Interviewer: A phenylalanine on a greasy helix of the target, a TM2 domain protein from Prevotella, is surrounded by side chains from a two-helix minibinder.

The target is: MDAQSIDQLMMLNGNKLPMEALQEVRNMLEGMDAQTARIRFAVMKDPLIALILSIFAGTLGVDRIYVGDIGLGVLKLITCGGFFIWYLYDLFVIMDKAREKNYWLLKTGVDC

The starting binder is: PKFFKKFFRKIKKMIEFIKENFKEMVELIDLYKNGKISEKEIYSKLLKLLFKAIKEHFEIFLDD

Backbone model:
Amino acid sequence: MDAQSIDQLMMLNGNKLPMEALQEVRNMLEGMDAQTARIRFAVMKDPLIALILSIFAGTLGVDRIYVGDIGLGVLKLITCGGFFIWYLYDLFVIMDKAREKNYWLLKTGVDC
Amino acid sequence: PKFFKKFFRKIKKMIEFIKENFKEMVELIDLYKNGKISEKEIYSKLLKLLFKAIKEHFEIFLDD
């Protein structure tokens, strides 16, 4: 991809990625086809939406399911939000978990 | 057993809280995705809702 297209994607989607990984992501995009890059960015999870889900439905594990942690989401549901403690913990970390998942999606091409 | 009965009662109360606030949650998501609200404004709204949500979830957790 050219530098102008990379700048546009990073400007629109940089907040969905870990801040410490942004330069690595730019380097990956230089070697990536434009259509592939746009598809991977289009399927990224939004950290703020994950936070909204965590606030309203976090004890049911919906926030964890949204970010792709389906097993943990089910475990969180079974434990009623981990006896409230897990619910509180995720309020602080779910956005960063979403960014980590997005980074691995971009790097590997698989949402897992 | 009493454990499963209590567990399902708590799940039911949590679902009721979600239903009561579902419209507000969807409206926030829609406003954010359409770019009609800044990240600063959405964090301000979420802070207010956060205290409501924490209180309700804590009360459900303590419920016998």

How do they meet?

Designer: That ring is the target's F56, met by binder F17, N21, M25 and L49. Both binder helices lie along a mostly hydrophobic surface. The structures and every effect on binding come from computation, not experiment. Each mutant is compared with the reference, the best design so far.

Interviewer: The first mutant swaps N to L at position 21 and I to V at position 54. N21 rests on target F56, and I54 on target L88 and L91. Would it outcompete the reference?

Designer: No, plausibly it would lose badly. No reliable bound arrangement emerges. Valine may leave a gap beside the leucines, or the asparagine may matter, but I can't separate the swaps.

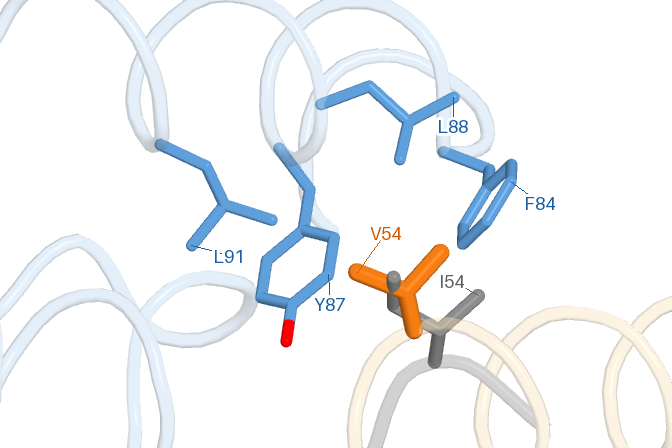
I to V at position 54 near target F84, Y87, L88 and L91, with the old side chain gray, the new orange and target residues blue. Throughout, dashed lines are the polar contacts of just the one model drawn; the text goes by what most predictions agree on, which may be fewer bonds.

Interviewer: Take F to D at position 58, where the ring touches target F84. Is that likely to harm binding?

Designer: Yes, likely very harmful. The predicted complex is too uncertain to read contacts from. Presumably a small, charged group that favors water is a poor substitute for a ring against another ring.

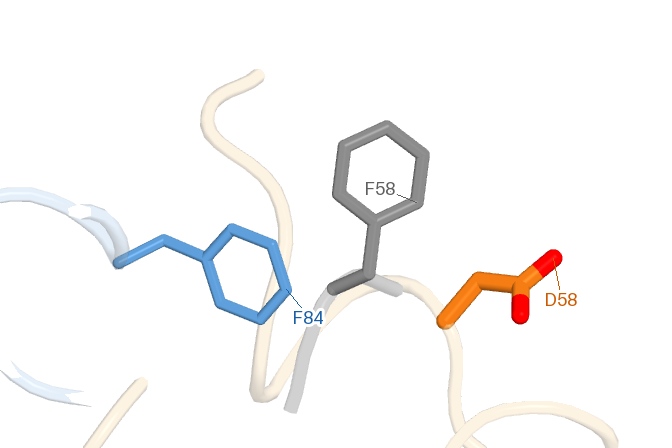
F to D at position 58, laid onto the earlier design's pose, beside target F84.

Interviewer: Now I to L at position 54 alone, changing the residue against target L88 and L91. A weaker or stronger partner?

Designer: Apparently neither, in the prediction. Leucine leans toward target F84 and Y87 instead, and binder E39 loses its hydrogen bond to target N15. One hydrophobic patch seems to substitute for another, so I54 stays.

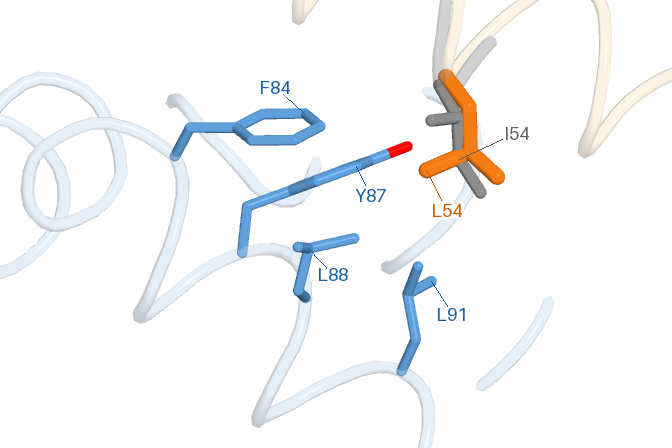
I to L at position 54 among target F84, Y87, L88 and L91.

Interviewer: What about E to K at position 39 with K to E at position 40? E39 has that bond to target N15, while K40 has no regular partner. Would this mutant outcompete the reference?

Designer: Plausibly not; they look evenly matched. K39 only grazes N15, and E40 makes no lasting contact. The hydrogen bond seems dispensable, as exposed ones often are. Neither swap is kept.

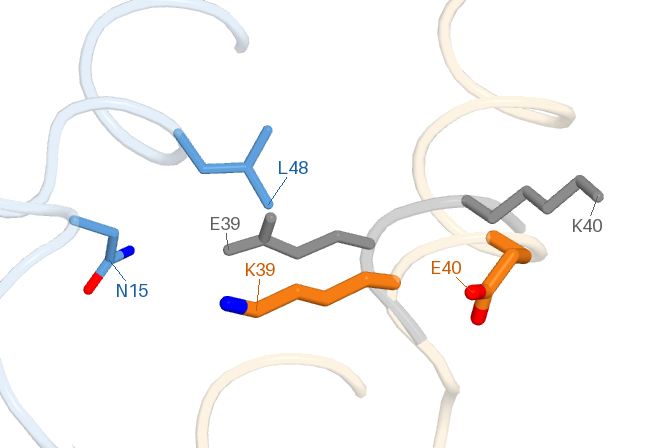
E to K at position 39 and K to E at position 40, with target N15 and L48.

Interviewer: Consider M to H at position 14. The methionine lies against target T59, L60 and C80. Is the swap likely to be harmful?

Designer: No, likely beneficial, and this becomes the reference. Histidine still touches T59 and L60 and adds a hydrogen bond to T59. Binder I11 picks up C80, binder H57 bonds to target Y87, and the E39 bond goes. A polar ring probably suits a threonine hydroxyl set in greasy surroundings.

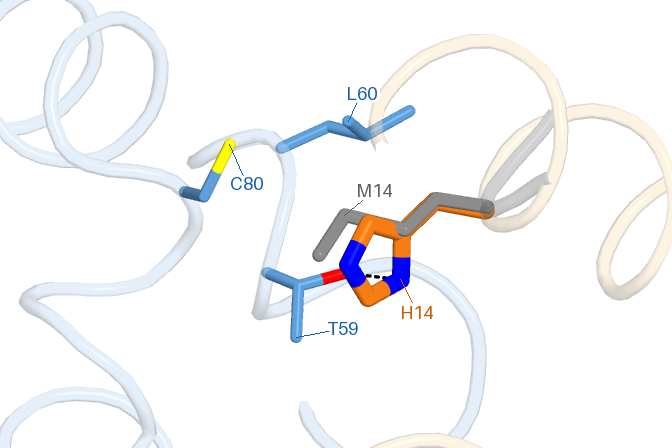
M to H at position 14 beside target T59, L60 and C80.

Interviewer: Next is I to L at position 15, which just brushes target L60. Weaker or stronger?

Designer: Neither, the model suggests. Leucine settles against L60, binder E39 regains its bond, and binder Y43 reaches target M95. Those additions bring no evident benefit, so the reference stands.

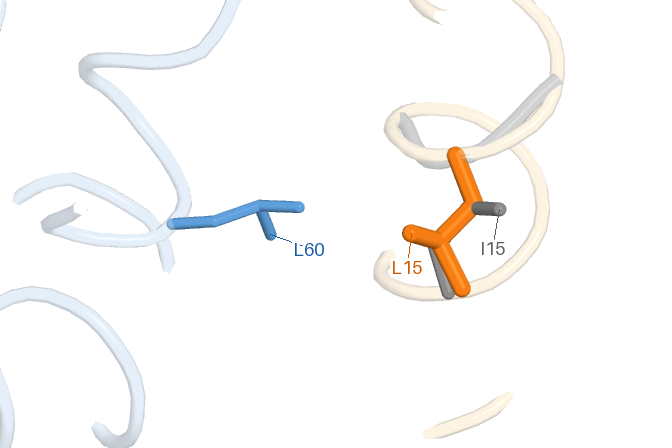
I to L at position 15 beside target L60.

Interviewer: How about H to L at position 57? That histidine touches target T59, F84 and Y87, and bonds to Y87. Would the mutant outcompete the reference?

Designer: No, plausibly it would lose. Leucine keeps only Y87, without the bond. Elsewhere binder Y43 and L46 gain contacts while I11 and Y32 lose some. I suspect leucine can neither fill the ring's space nor satisfy the nearby hydroxyls.

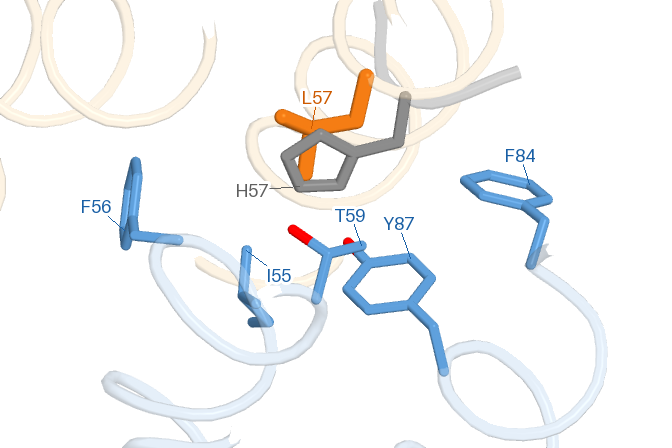
H to L at position 57, with target I55, F56, T59, F84 and Y87.

Interviewer: Then Y to I at position 43, which in this reference leans on target L48. Likely to hurt binding?

Designer: Yes, likely harmful. Isoleucine holds no consistent contact with the target. It is hydrophobic, but probably too short to span the gap that tyrosine crosses.

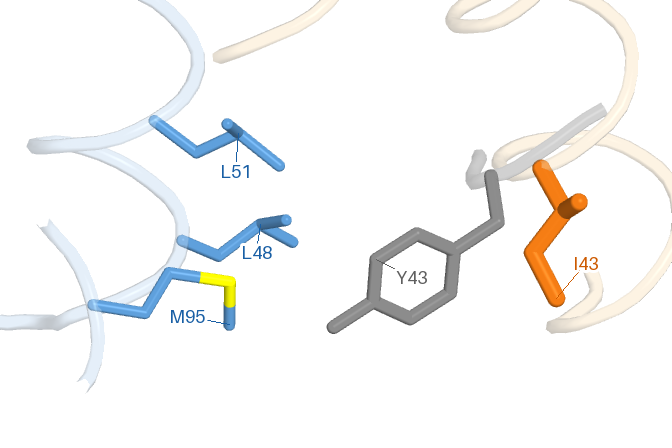
Y to I at position 43, with target L48, L51 and M95.

Interviewer: Another mutant pairs Y to V at position 32 with L to F at position 49. Y32 bonds to target D46 and lies against D46, L48 and I49; binder L49 touches target F56. Weaker or stronger?

Designer: Stronger, the prediction indicates, so both swaps enter the reference. V32 keeps target L48 and I49 but gives up D46, and F49 stays on F56. Binder L28 now meets target I52 and F56, Y43 reaches target M95, and M25 leaves I52. The helices may seat better, though neither swap can claim the credit alone.

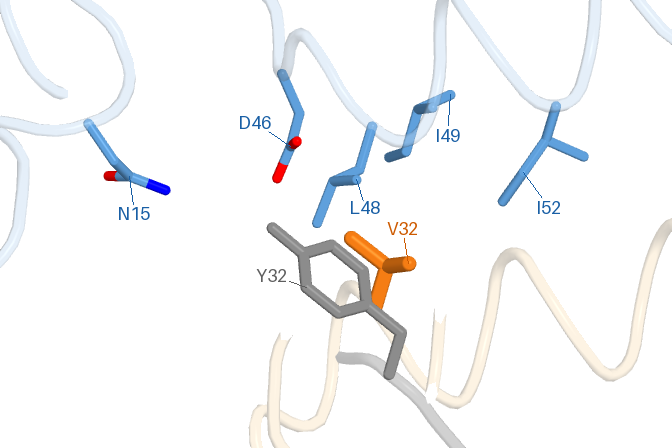
Y to V at position 32, with target N15, D46, L48, I49 and I52.

Interviewer: Would I to V at position 18, which touches target A57 and L60, outcompete this reference?

Designer: Plausibly not; they look level. Valine retains A57 and loses L60, which binder I15 takes over. The neighbor may make up for the missing carbon. I18 remains.

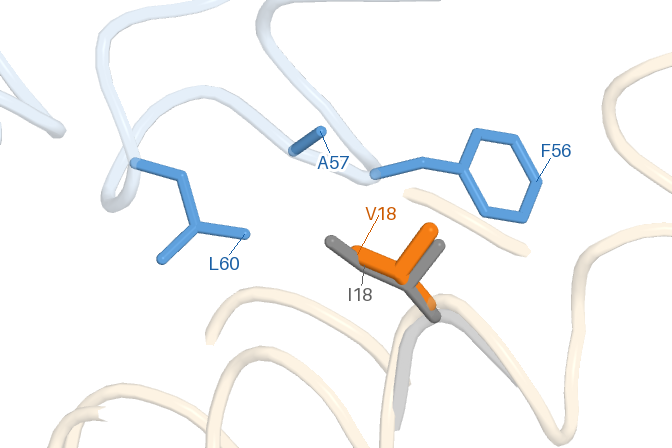
I to V at position 18, with target F56, A57 and L60.

Interviewer: Is F to M at position 49, replacing the ring against target F56, likely to be harmful?

Designer: No, likely neutral. Methionine also rests on F56, which suggests that hydrophobic bulk suffices here without ring stacking. The reference keeps F49.

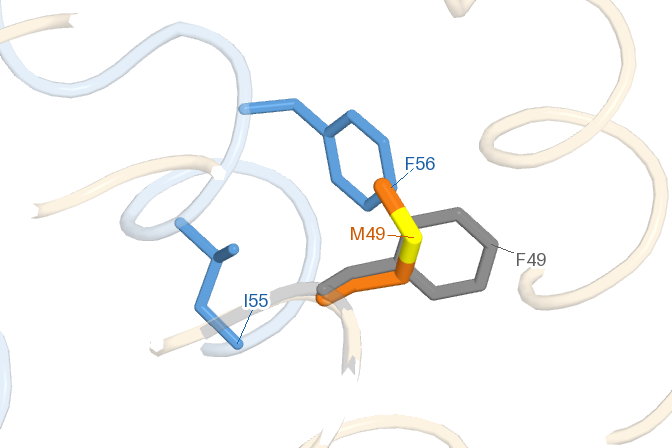
F to M at position 49 beside target I55 and F56.

Interviewer: And V to F at position 32, where valine meets target L48 and I49? A weaker or stronger partner?

Designer: Weaker, it appears from the model. Phenylalanine touches D46 and L48 but misses I49, and binder L28 loses target I52. A large ring may prop this part of the helix away, and unlike tyrosine it offers D46 no hydroxyl.

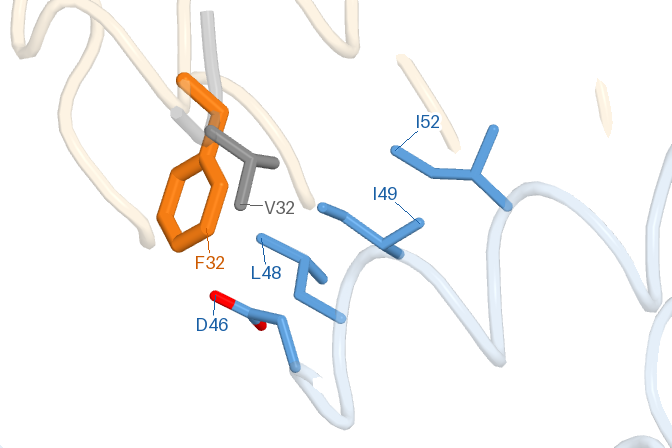
V to F at position 32, with target D46, L48, I49 and I52.

Interviewer: Take M to F at position 25, currently against target F56. Would that outcompete the reference?

Designer: No, plausibly it would lose. The ring touches more, reaching target I52, L53 and F56. But binder I18 loses target L60, and binder I11 trades C80 for L60. The rigid ring may disturb packing along the helix where flexible methionine adapts.

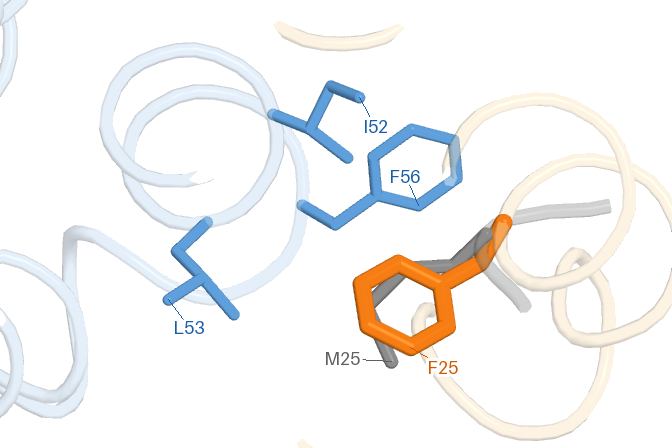
M to F at position 25, with target I52, L53 and F56.

Interviewer: Is H to Q at position 57 likely to harm binding? In this reference the histidine rests against target T59, F84 and Y87.

Designer: Yes, likely harmful. Glutamine keeps all three and bonds to T59, while binder Y43 loses target M95. The local contacts don't readily explain the drop. Since leucine also loses here, I infer that the flat ring matters beyond polarity.

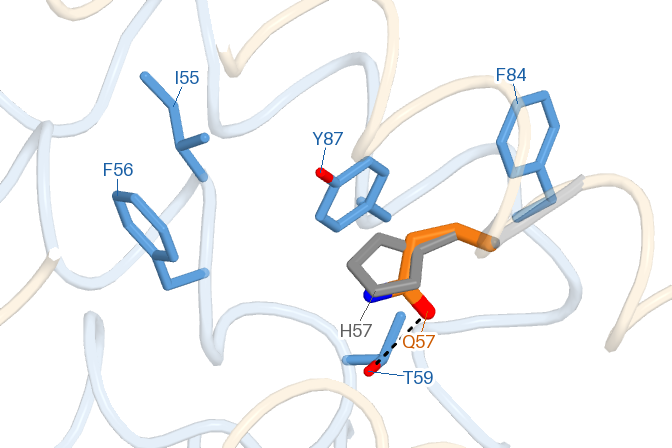
H to Q at position 57, with target I55, F56, T59, F84 and Y87.

Interviewer: What of P to S at position 1, in a loop with no persistent target contact? Weaker or stronger?

Designer: Stronger, it appears computationally, and it becomes the reference. Serine makes no lasting contact either, though binder I11 gains target L60. The start of the helix might shift subtly, but the contacts give no clear explanation.

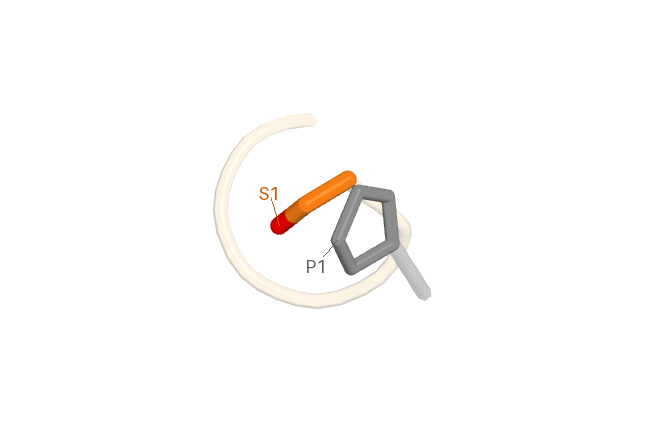
P to S at position 1, with no target residue close enough to be drawn.

Interviewer: Now V to S at position 32 with Y to E at position 43. V32 touches target L48 and I49, and Y43 touches target L48, L51 and M95. Would this mutant outcompete the reference?

Designer: No, plausibly it would lose. Serine keeps only L48, and glutamate finds no stable partner. Binder E39 loses L48, and binder L46 loses target L51 and I52. Stripping hydrophobic cover probably loosens this end, though the blame can't be divided between the swaps.

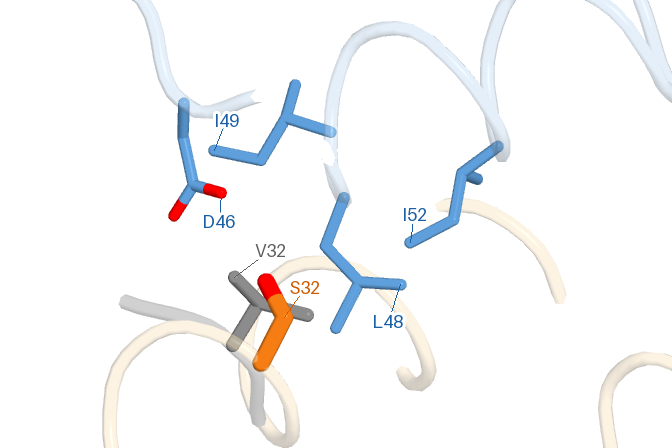
V to S at position 32, with target D46, L48, I49 and I52.

Interviewer: Is L to E at position 28, which sits against target I52 and F56, likely to be harmful?

Designer: Yes, likely very harmful. Glutamate keeps I52 but loses F56. Placing a charge against that greasy surface probably costs it water without supplying a partner.

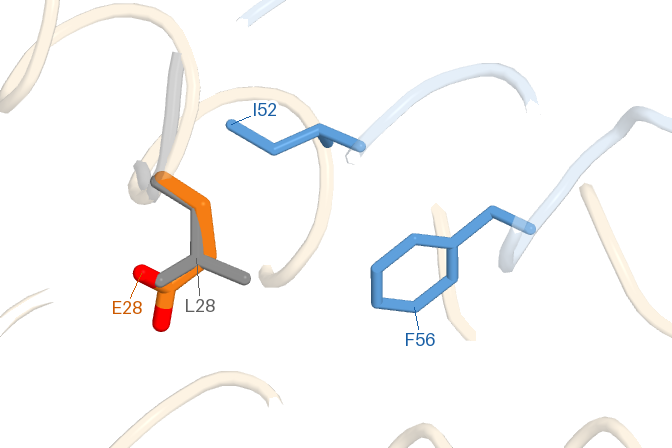
L to E at position 28 beside target I52 and F56.

Interviewer: Which design comes out best overall?

Designer: The one carrying P to S at position 1, M to H at position 14, Y to V at position 32 and L to F at position 49. It is predicted to bind far better than the start, with a confidently modelled interface.

Its sequence is: SKFFKKFFRKIKKHIEFIKENFKEMVELIDLVKNGKISEKEIYSKLLKFLFKAIKEHFEIFLDD

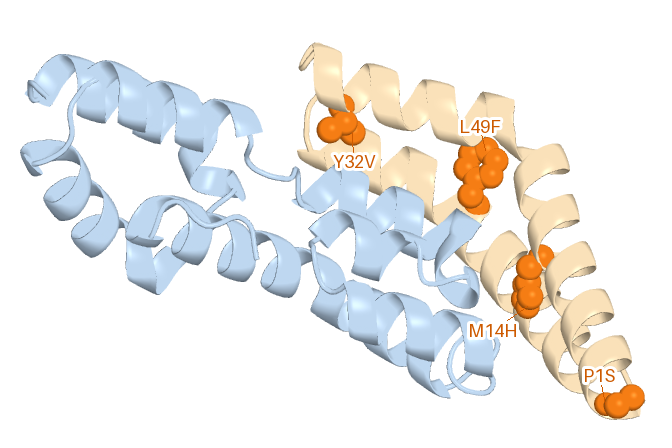
The whole final complex, with the target pale blue, the binder pale orange and side chains that differ from the start as orange spheres.

Interviewer: So what does this target want from a binder?

Designer: The predictions favor a broad hydrophobic face with well-placed histidines. Around target I52 and F56, they favor leucine at binder position 28, methionine over phenylalanine at 25, and either phenylalanine or methionine at 49. Near target L48, they favor compact valine over phenylalanine at 32 and a long tyrosine at 43. Toward target F84, L88 and L91, they favor isoleucine or leucine at 54 and phenylalanine at 58. Histidines at 14 and 57 suit the hydroxyls of target T59 and Y87. Binder F7, F17, L46, L50 and F61 also line the interface, but no swap tests them.

The things to avoid, by these predictions, are acidic residues at 28 or 58, lost reach at 43, and leucine or glutamine at 57. Extra contacts or hydrogen bonds are no guarantee of better predicted binding; a side chain seems to need the right shape for its patch while leaving its neighbors seated.